# Substitutions in a nanobody designed against a DUF2007 protein

The target was a DUF2007 domain-containing protein from Flavobacteriales.

Target sequence: MNTSEYSKIYEGNFVLITRIKSELESNGINPIIKDEGESQRLAGYGSLNQGFQEIYVNNEELDKALAIVEVVKAEMEADS

Starting nanobody, numbered sequentially along the chain: QVQLVESGGGLVQPGGSLRLSCAASGFNINSVLSGWYRQAPGKQRELVARFIFDYREDYADSVKGRFTISGDNAKNTVYLQMNSLKPEDTAVYYCNAFARVSGSYYKGGYYWGQGTQVTVSS

Computed backbone of the complex, before any changes:
Amino acid sequence: MNTSEYSKIYEGNFVLITRIKSELESNGINPIIKDEGESQRLAGYGSLNQGFQEIYVNNEELDKALAIVEVVKAEMEADS
Amino acid sequence: QVQLVESGGGLVQPGGSLRLSCAASGFNINSVLSGWYRQAPGKQRELVARFIFDYREDYADSVKGRFTISGDNAKNTVYLQMNSLKPEDTAVYYCNAFARVSGSYYKGGYYWGQGTQVTVSS
Repeated sequence: MNTSEYSKIYEGNFVLITRIKSELESNGINPIIKDEGESQRLAGYGSLNQGFQEIYVNNEELDKALAIVEVVKAEMEADS
Repeated sequence: QVQLVESGGGLVQPGGSLRLSCAASGFNINSVLSGWYRQAPGKQRELVARFIFDYREDYADSVKGRFTISGDNAKNTVYLQMNSLKPEDTAVYYCNAFARVSGSYYKGGYYWGQGTQVTVSS
């Protein structure tokens, strides 16, 4: 797939990214995860940007993906 | 040109029913997160129901079993069926949607209707 047809819909810590990824996949959306921490770990900065990741989805799925992200965010706040 | 228009409010006796409609233009309301909120005089706006078509329906505890949210793709509309209405359901009811912000692929923002009054009184 051409990554120029993808848009970032979320960035955050590993916990939120994992939950959002799971919800997207169970709804048939296959996101692309970019892991800034992995690049920094390979360069010896493993804890400097720990767990920071970005989620990209195909532009055709953008509205549903944004809806899912918003619900997950609301759920995580309610669990506190 | 995002617009949400609520309708269906009115005066009803306790135990009665009303069906609220939220008609959308400028986007597909059944492809996004939508919902109904209400605000009674002197109170803060509170969630009544959240909706993602074919995936998710969340309800406030105070309305569970009495209110049902649903969507109609052909009419680009979301509904709130309110049954067994009580005086404490009296409020202005607002629909909202979390839709993409103009000029952005990845930012969402909440859009609100102007509200429709529901009054439950003898």

All structures and binding outcomes here were computed by a model, and none was measured experimentally.

## R100->H and Y110->N

In the binder's CDR3, R100 formed a salt bridge with target D63 and lay against L62 and L66, while Y110 hydrogen-bonded to E70. The double mutant ranked worse than the starting design, which remained the template. It had no reliable pose. Histidine is mostly uncharged and both replacements are shorter, so either could have weakened the hold on these acidic side chains.

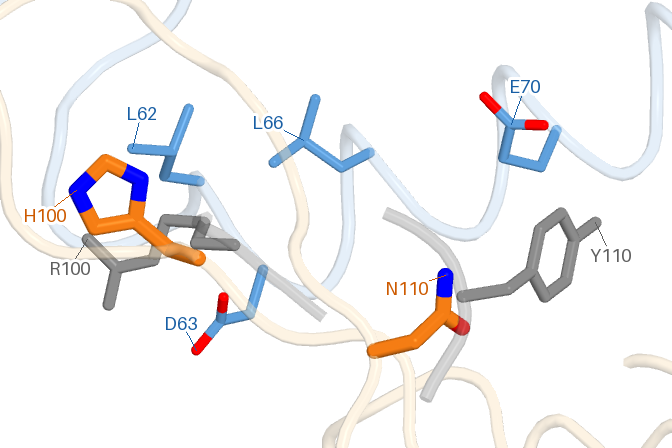
R100->H and Y110->N near target L62, D63, L66 and E70, with old side chains gray, new ones orange and target residues blue. Dashes in these pictures mark polar contacts in a single prediction; a bond that most other predictions lack is treated as absent in the text.

## F53->H

F53, in CDR2, had no consistent contact with the target. Predicted affinity was essentially unchanged, and the template stayed. Histidine found no partner either, which probably made the added polarity irrelevant.

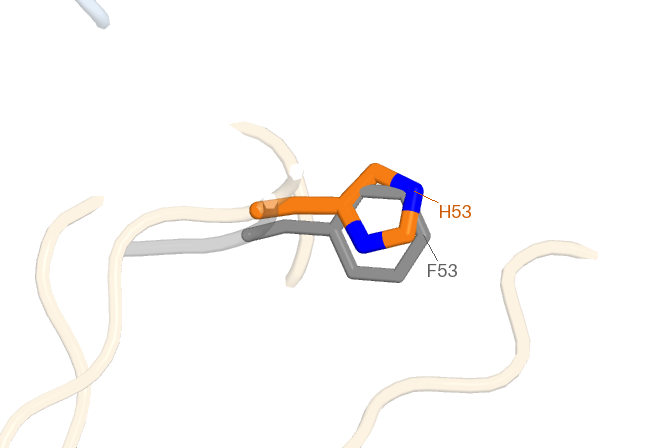
F53->H, with no target residue close enough to draw.

## Y105->K

The CDR3 residue Y105 also lacked a stable contact. This mutant ranked about level with the template and was set aside. The lysine only grazed target S7, N59, L62 and L66. Elsewhere, binder Y55 gained packing on I68 while F98 lost it on L66.

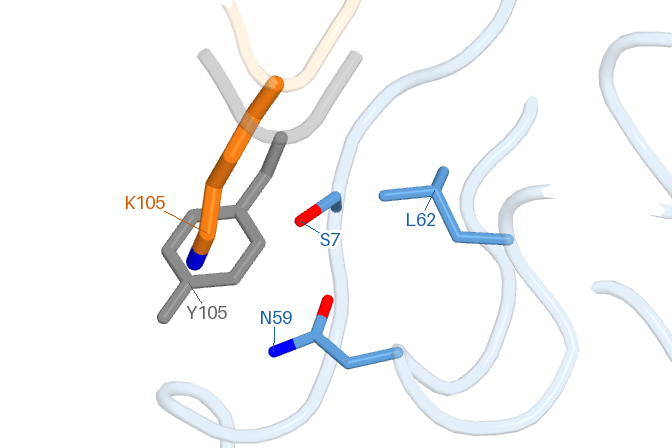
Y105->K beside target S7, N59 and L62.

## S31->K and V32->Y

In CDR1, S31 brushed target D63 and K64, and V32 rested on D63. The pair was predicted to impair binding and was dropped. No dependable pose emerged. Lysine may have been repelled by target K64, or tyrosine may have crowded the helix.

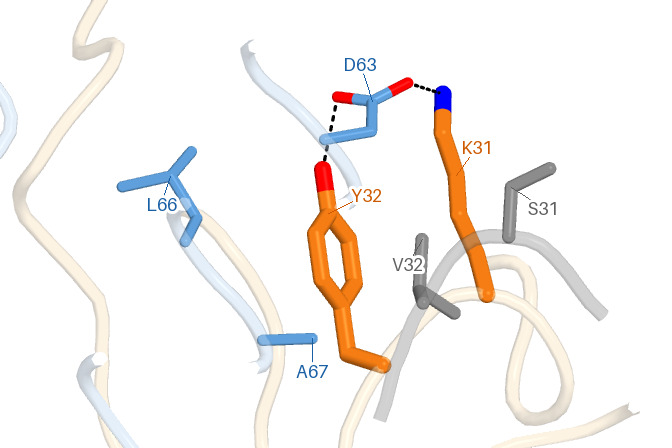
S31->K and V32->Y near target D63, L66 and A67.

## V101->A and G109->A

Neither of these CDR3 residues engaged the target steadily. The ranking hardly moved, and the template was retained. Both alanines likewise stayed out of the interface, although binder Y55 picked up contact with target I68.

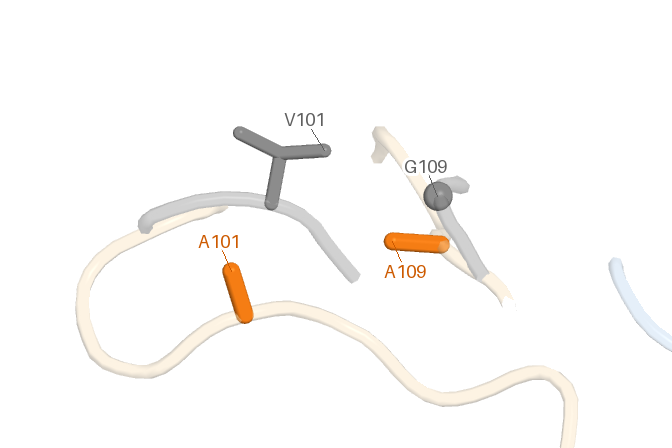
V101->A and G109->A, with no target residue within drawing range.

## S104->R

S104, in CDR3, made no lasting contact. Predicted affinity was higher with arginine, and the mutant became the template. R104 had no steady partner itself, but binder Y106 gained a hydrogen bond with target K8, backbone to backbone. The effect was presumably indirect, perhaps through loop shape or attraction to an acidic target.

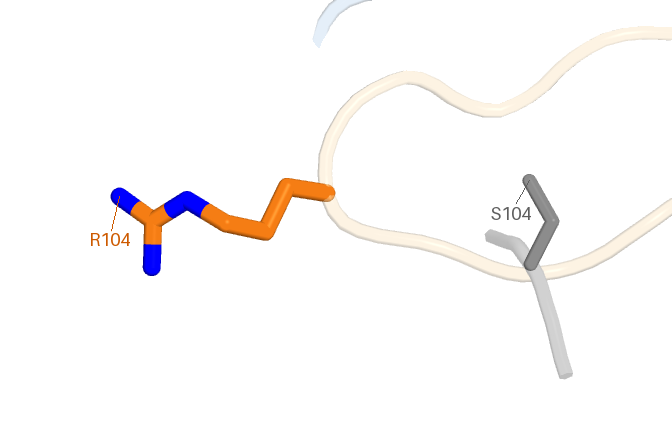
S104->R, with the old binder laid onto the new pose and no target residue near enough to draw.

## L33->A and Y106->F

L33, in CDR1, sat against A67, E70 and V71 of the target helix. Y106 touched S7 and L62 besides bonding to the K8 backbone. The mutant ranked far worse and was discarded. Its pose was uncertain. Phenylalanine keeps the ring and backbone, so the shortened leucine seemed the likelier cause, though neither substitution was tested alone.

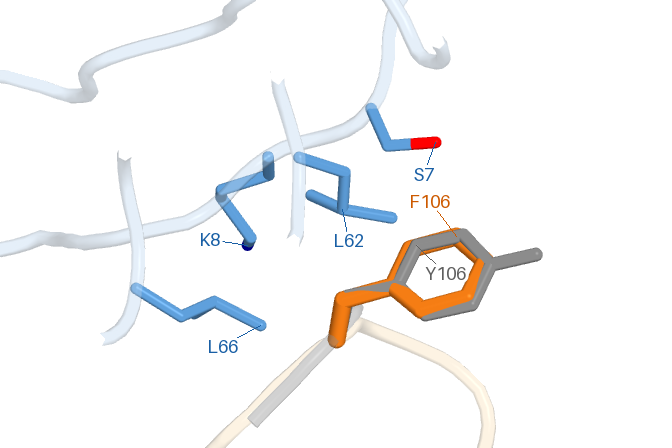
Y106->F beside target S7, K8, L62 and L66.

## V32->L and Y105->W

In this template V32 contacted target D63, and Y105 lay against K8, I9 and E11. Predicted affinity was much lower, so the template stood. The mutant could not be placed with confidence. Both replacements added bulk, which either site may have been unable to accommodate.

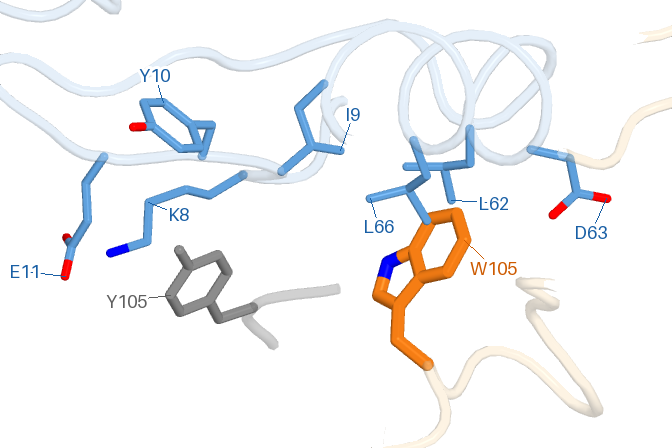
Y105->W laid onto the earlier pose, near target K8 through E11, L62, D63 and L66.

## Y55->R

Y55, in CDR2, hydrogen-bonded to target E23 and leaned on N27 and I68. The arginine mutant was predicted to bind worse and was not kept. No clear pose was found. Arginine could in principle pair with E23, but it probably replaced the ring's packing poorly and brought positive charge toward target R19.

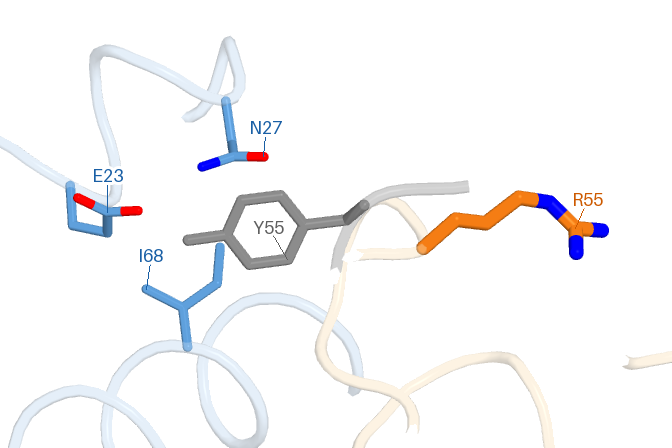
Y55->R laid onto the earlier pose, with target E23, N27 and I68.

## D58->N

D58, in CDR2, had no regular partner on the target. The substitution was predicted to improve binding and was carried forward. N58 lay against target E75 and hydrogen-bonded to it, plausibly because a repelling carboxylate had become an amide donor of similar size.

Binder I52 also gained packing on K64, I68 and V71. Meanwhile V32 lost its contact with D63, Y105 its packing on K8, and Y106 its backbone bond, suggesting that the K8 strand was a dispensable anchor.

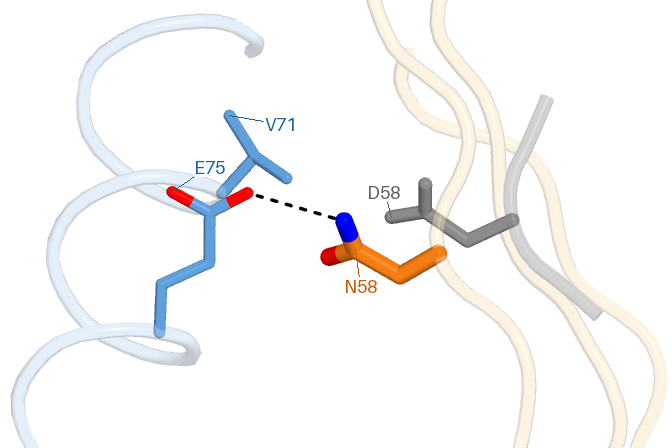
D58->N beside target V71 and E75.

## V32->K and Y106->D

V32 now only skimmed target A67, and Y106 lightly touched S7, K8, I9, L62 and L66. This mutant ranked much worse, leaving the template in place. It yielded no trustworthy pose. Those faint contacts hardly explained so large a drop, although placing charges beside nonpolar surface may have been costly.

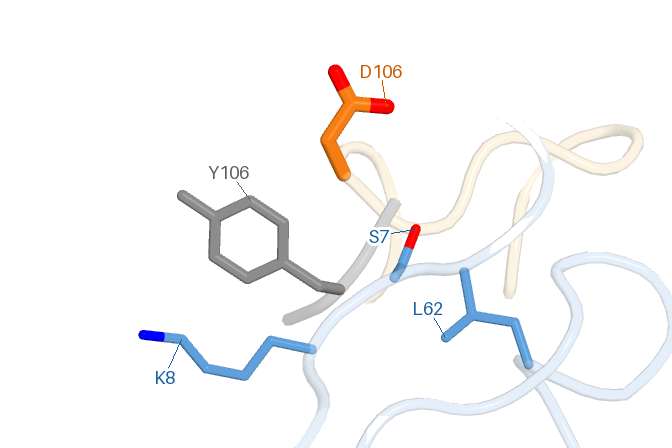
Y106->D laid onto the earlier pose, near target S7, K8 and L62.

## S31->N and V32->A

S31 was in marginal contact with target D63, K64 and A67, and V32 with A67. The double mutant was predicted to bind better and became the template. N31 settled against D63 and K64, while A32 still only grazed A67.

Binder N30 gained a backbone hydrogen bond to K64, F98 gained packing on A67 and R100 on D63, and L33 lost its packing on A67. Together the substitutions may have seated CDR1 more snugly, but their shares could not be separated.

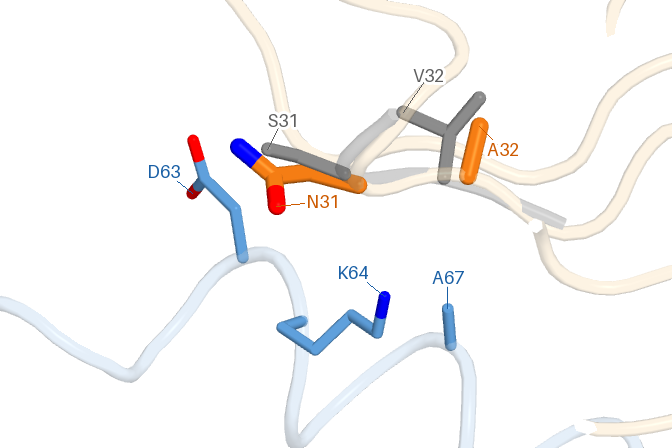
S31->N and V32->A against target D63, K64 and A67.

## N31->W

N31 rested on target D63 and K64. With tryptophan there, predicted affinity was lower, and asparagine was retained. W31 touched the same residues, but binder N30 and I52 lost their contacts with K64. The large ring may have fitted this charged patch poorly.

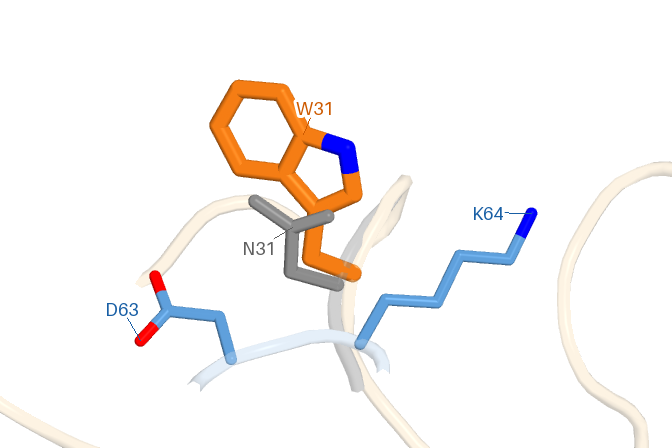
N31->W against target D63 and K64.

## F53->V and F98->Y

F53 just reached target K64, while F98, in CDR3, lay on L66, A67 and E70. Predicted binding was about the same, and the template was unchanged. V53 remained peripheral. Y98 kept L66 and E70 but not A67, so the shared aromatic ring probably preserved most of the fit.

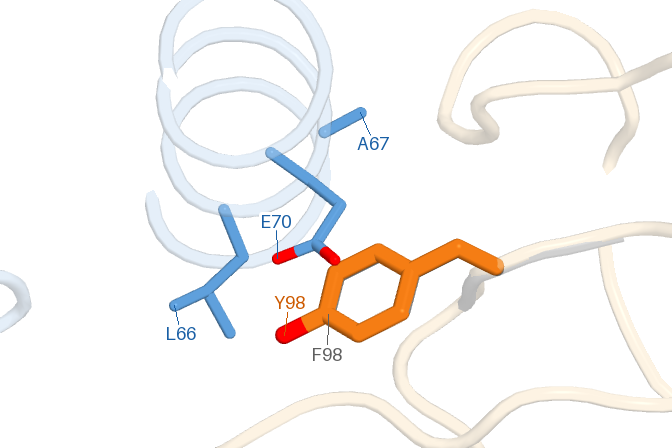
F98->Y over target L66, A67 and E70.

## Y110->F

Y110 lay against target E70 and hydrogen-bonded to it. Removing its hydroxyl was predicted to impair binding severely, and tyrosine was kept. F110 held no steady contact at all. The bond to the carboxylate therefore appeared to be an anchor that the ring alone could not replace.

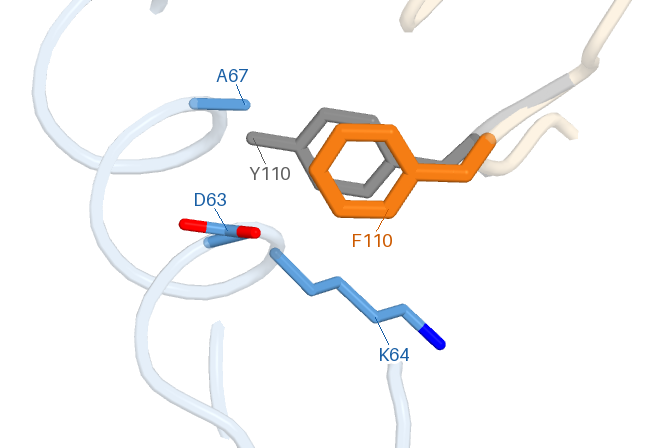
Y110->F, with the old binder laid onto the new pose and target D63, K64 and A67 drawn.

## N31->L

The template's N31 sat against target D63 and K64. The leucine mutant ranked about equally and was not adopted. L31 covered the same residues, while binder N30 and I52 again lost their contacts with K64. Those losses alone thus could not explain the tryptophan result, and side-chain size seemed to matter more than polarity.

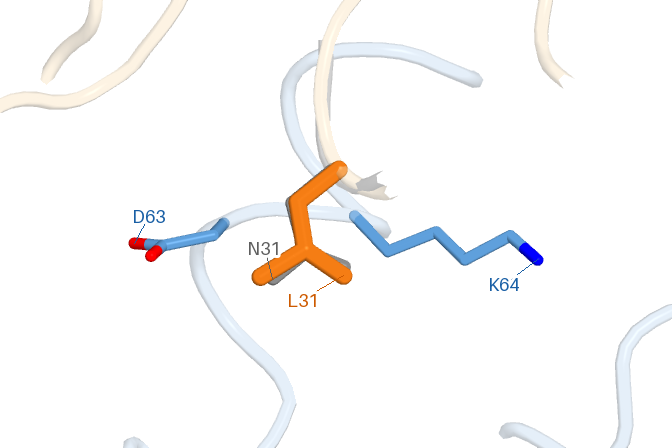
N31->L against target D63 and K64.

## R50->L

R50, in CDR2, made only glancing contact with target V71, A74 and E75. Predicted affinity was far lower with leucine, and the substitution was not kept. The model gave no convincing pose. Such light contacts did not account for the loss, but arginine may have attracted E75 or supported neighboring binder residues.

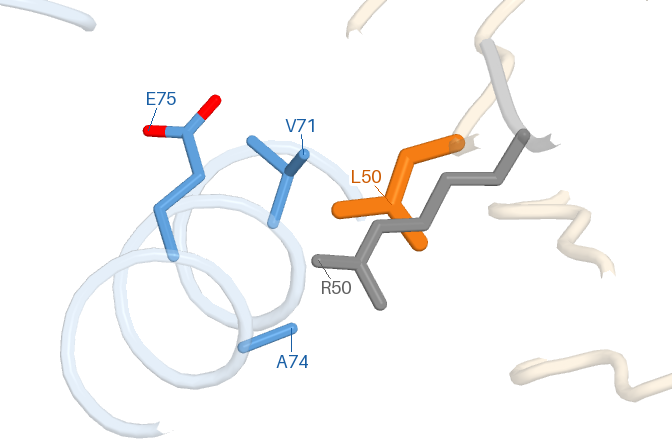
R50->L near target V71, A74 and E75.

## The final design

The best design carried S31->N, V32->A, D58->N and S104->R. It ranked far better than the starting nanobody, and its predicted interface was moderately confident.

Final sequence: QVQLVESGGGLVQPGGSLRLSCAASGFNINNALSGWYRQAPGKQRELVARFIFDYRENYADSVKGRFTISGDNAKNTVYLQMNSLKPEDTAVYYCNAFARVSGRYYKGGYYWGQGTQVTVSS

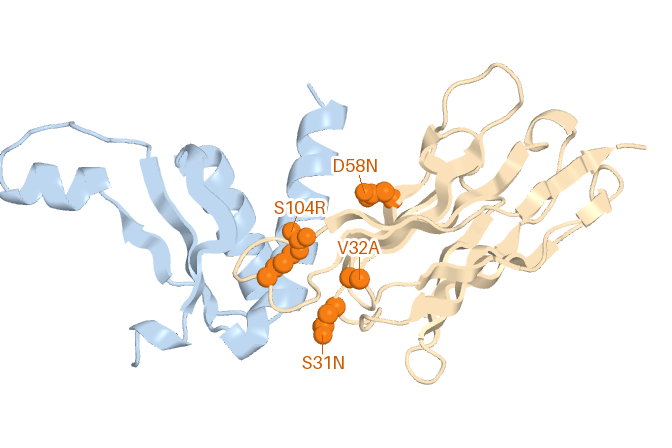
The final complex, with the target pale blue, the binder pale orange and the substituted side chains as orange spheres.

## What the predictions favored

The preferred binder covered the target helix from L62 to E75, with nonpolar side chains at its center. Binder L33, I52 and F98 between them covered target L66, A67, I68 and V71, and tyrosine appeared acceptable at 98.

Around this patch, the target's acidic residues were met by donors and positive charges. Binder Y110 bonded to E70, Y55 to E23 and N58 to E75. R100 formed a salt bridge with D63, and R56 with E23 and E75, despite lying close to target R19. The predictions also favored arginine at 50 and 104, though neither had a firm contact.

Beside target D63 and K64, a medium-sized residue at binder position 31, asparagine or leucine, did well with alanine at 32. Every mutant that enlarged position 32 ranked worse, although each carried a second substitution. The clearest things to avoid were losing the hydroxyl at 110, leucine at 50, arginine at 55, tryptophan at 31, and an acid at 58 facing target E75.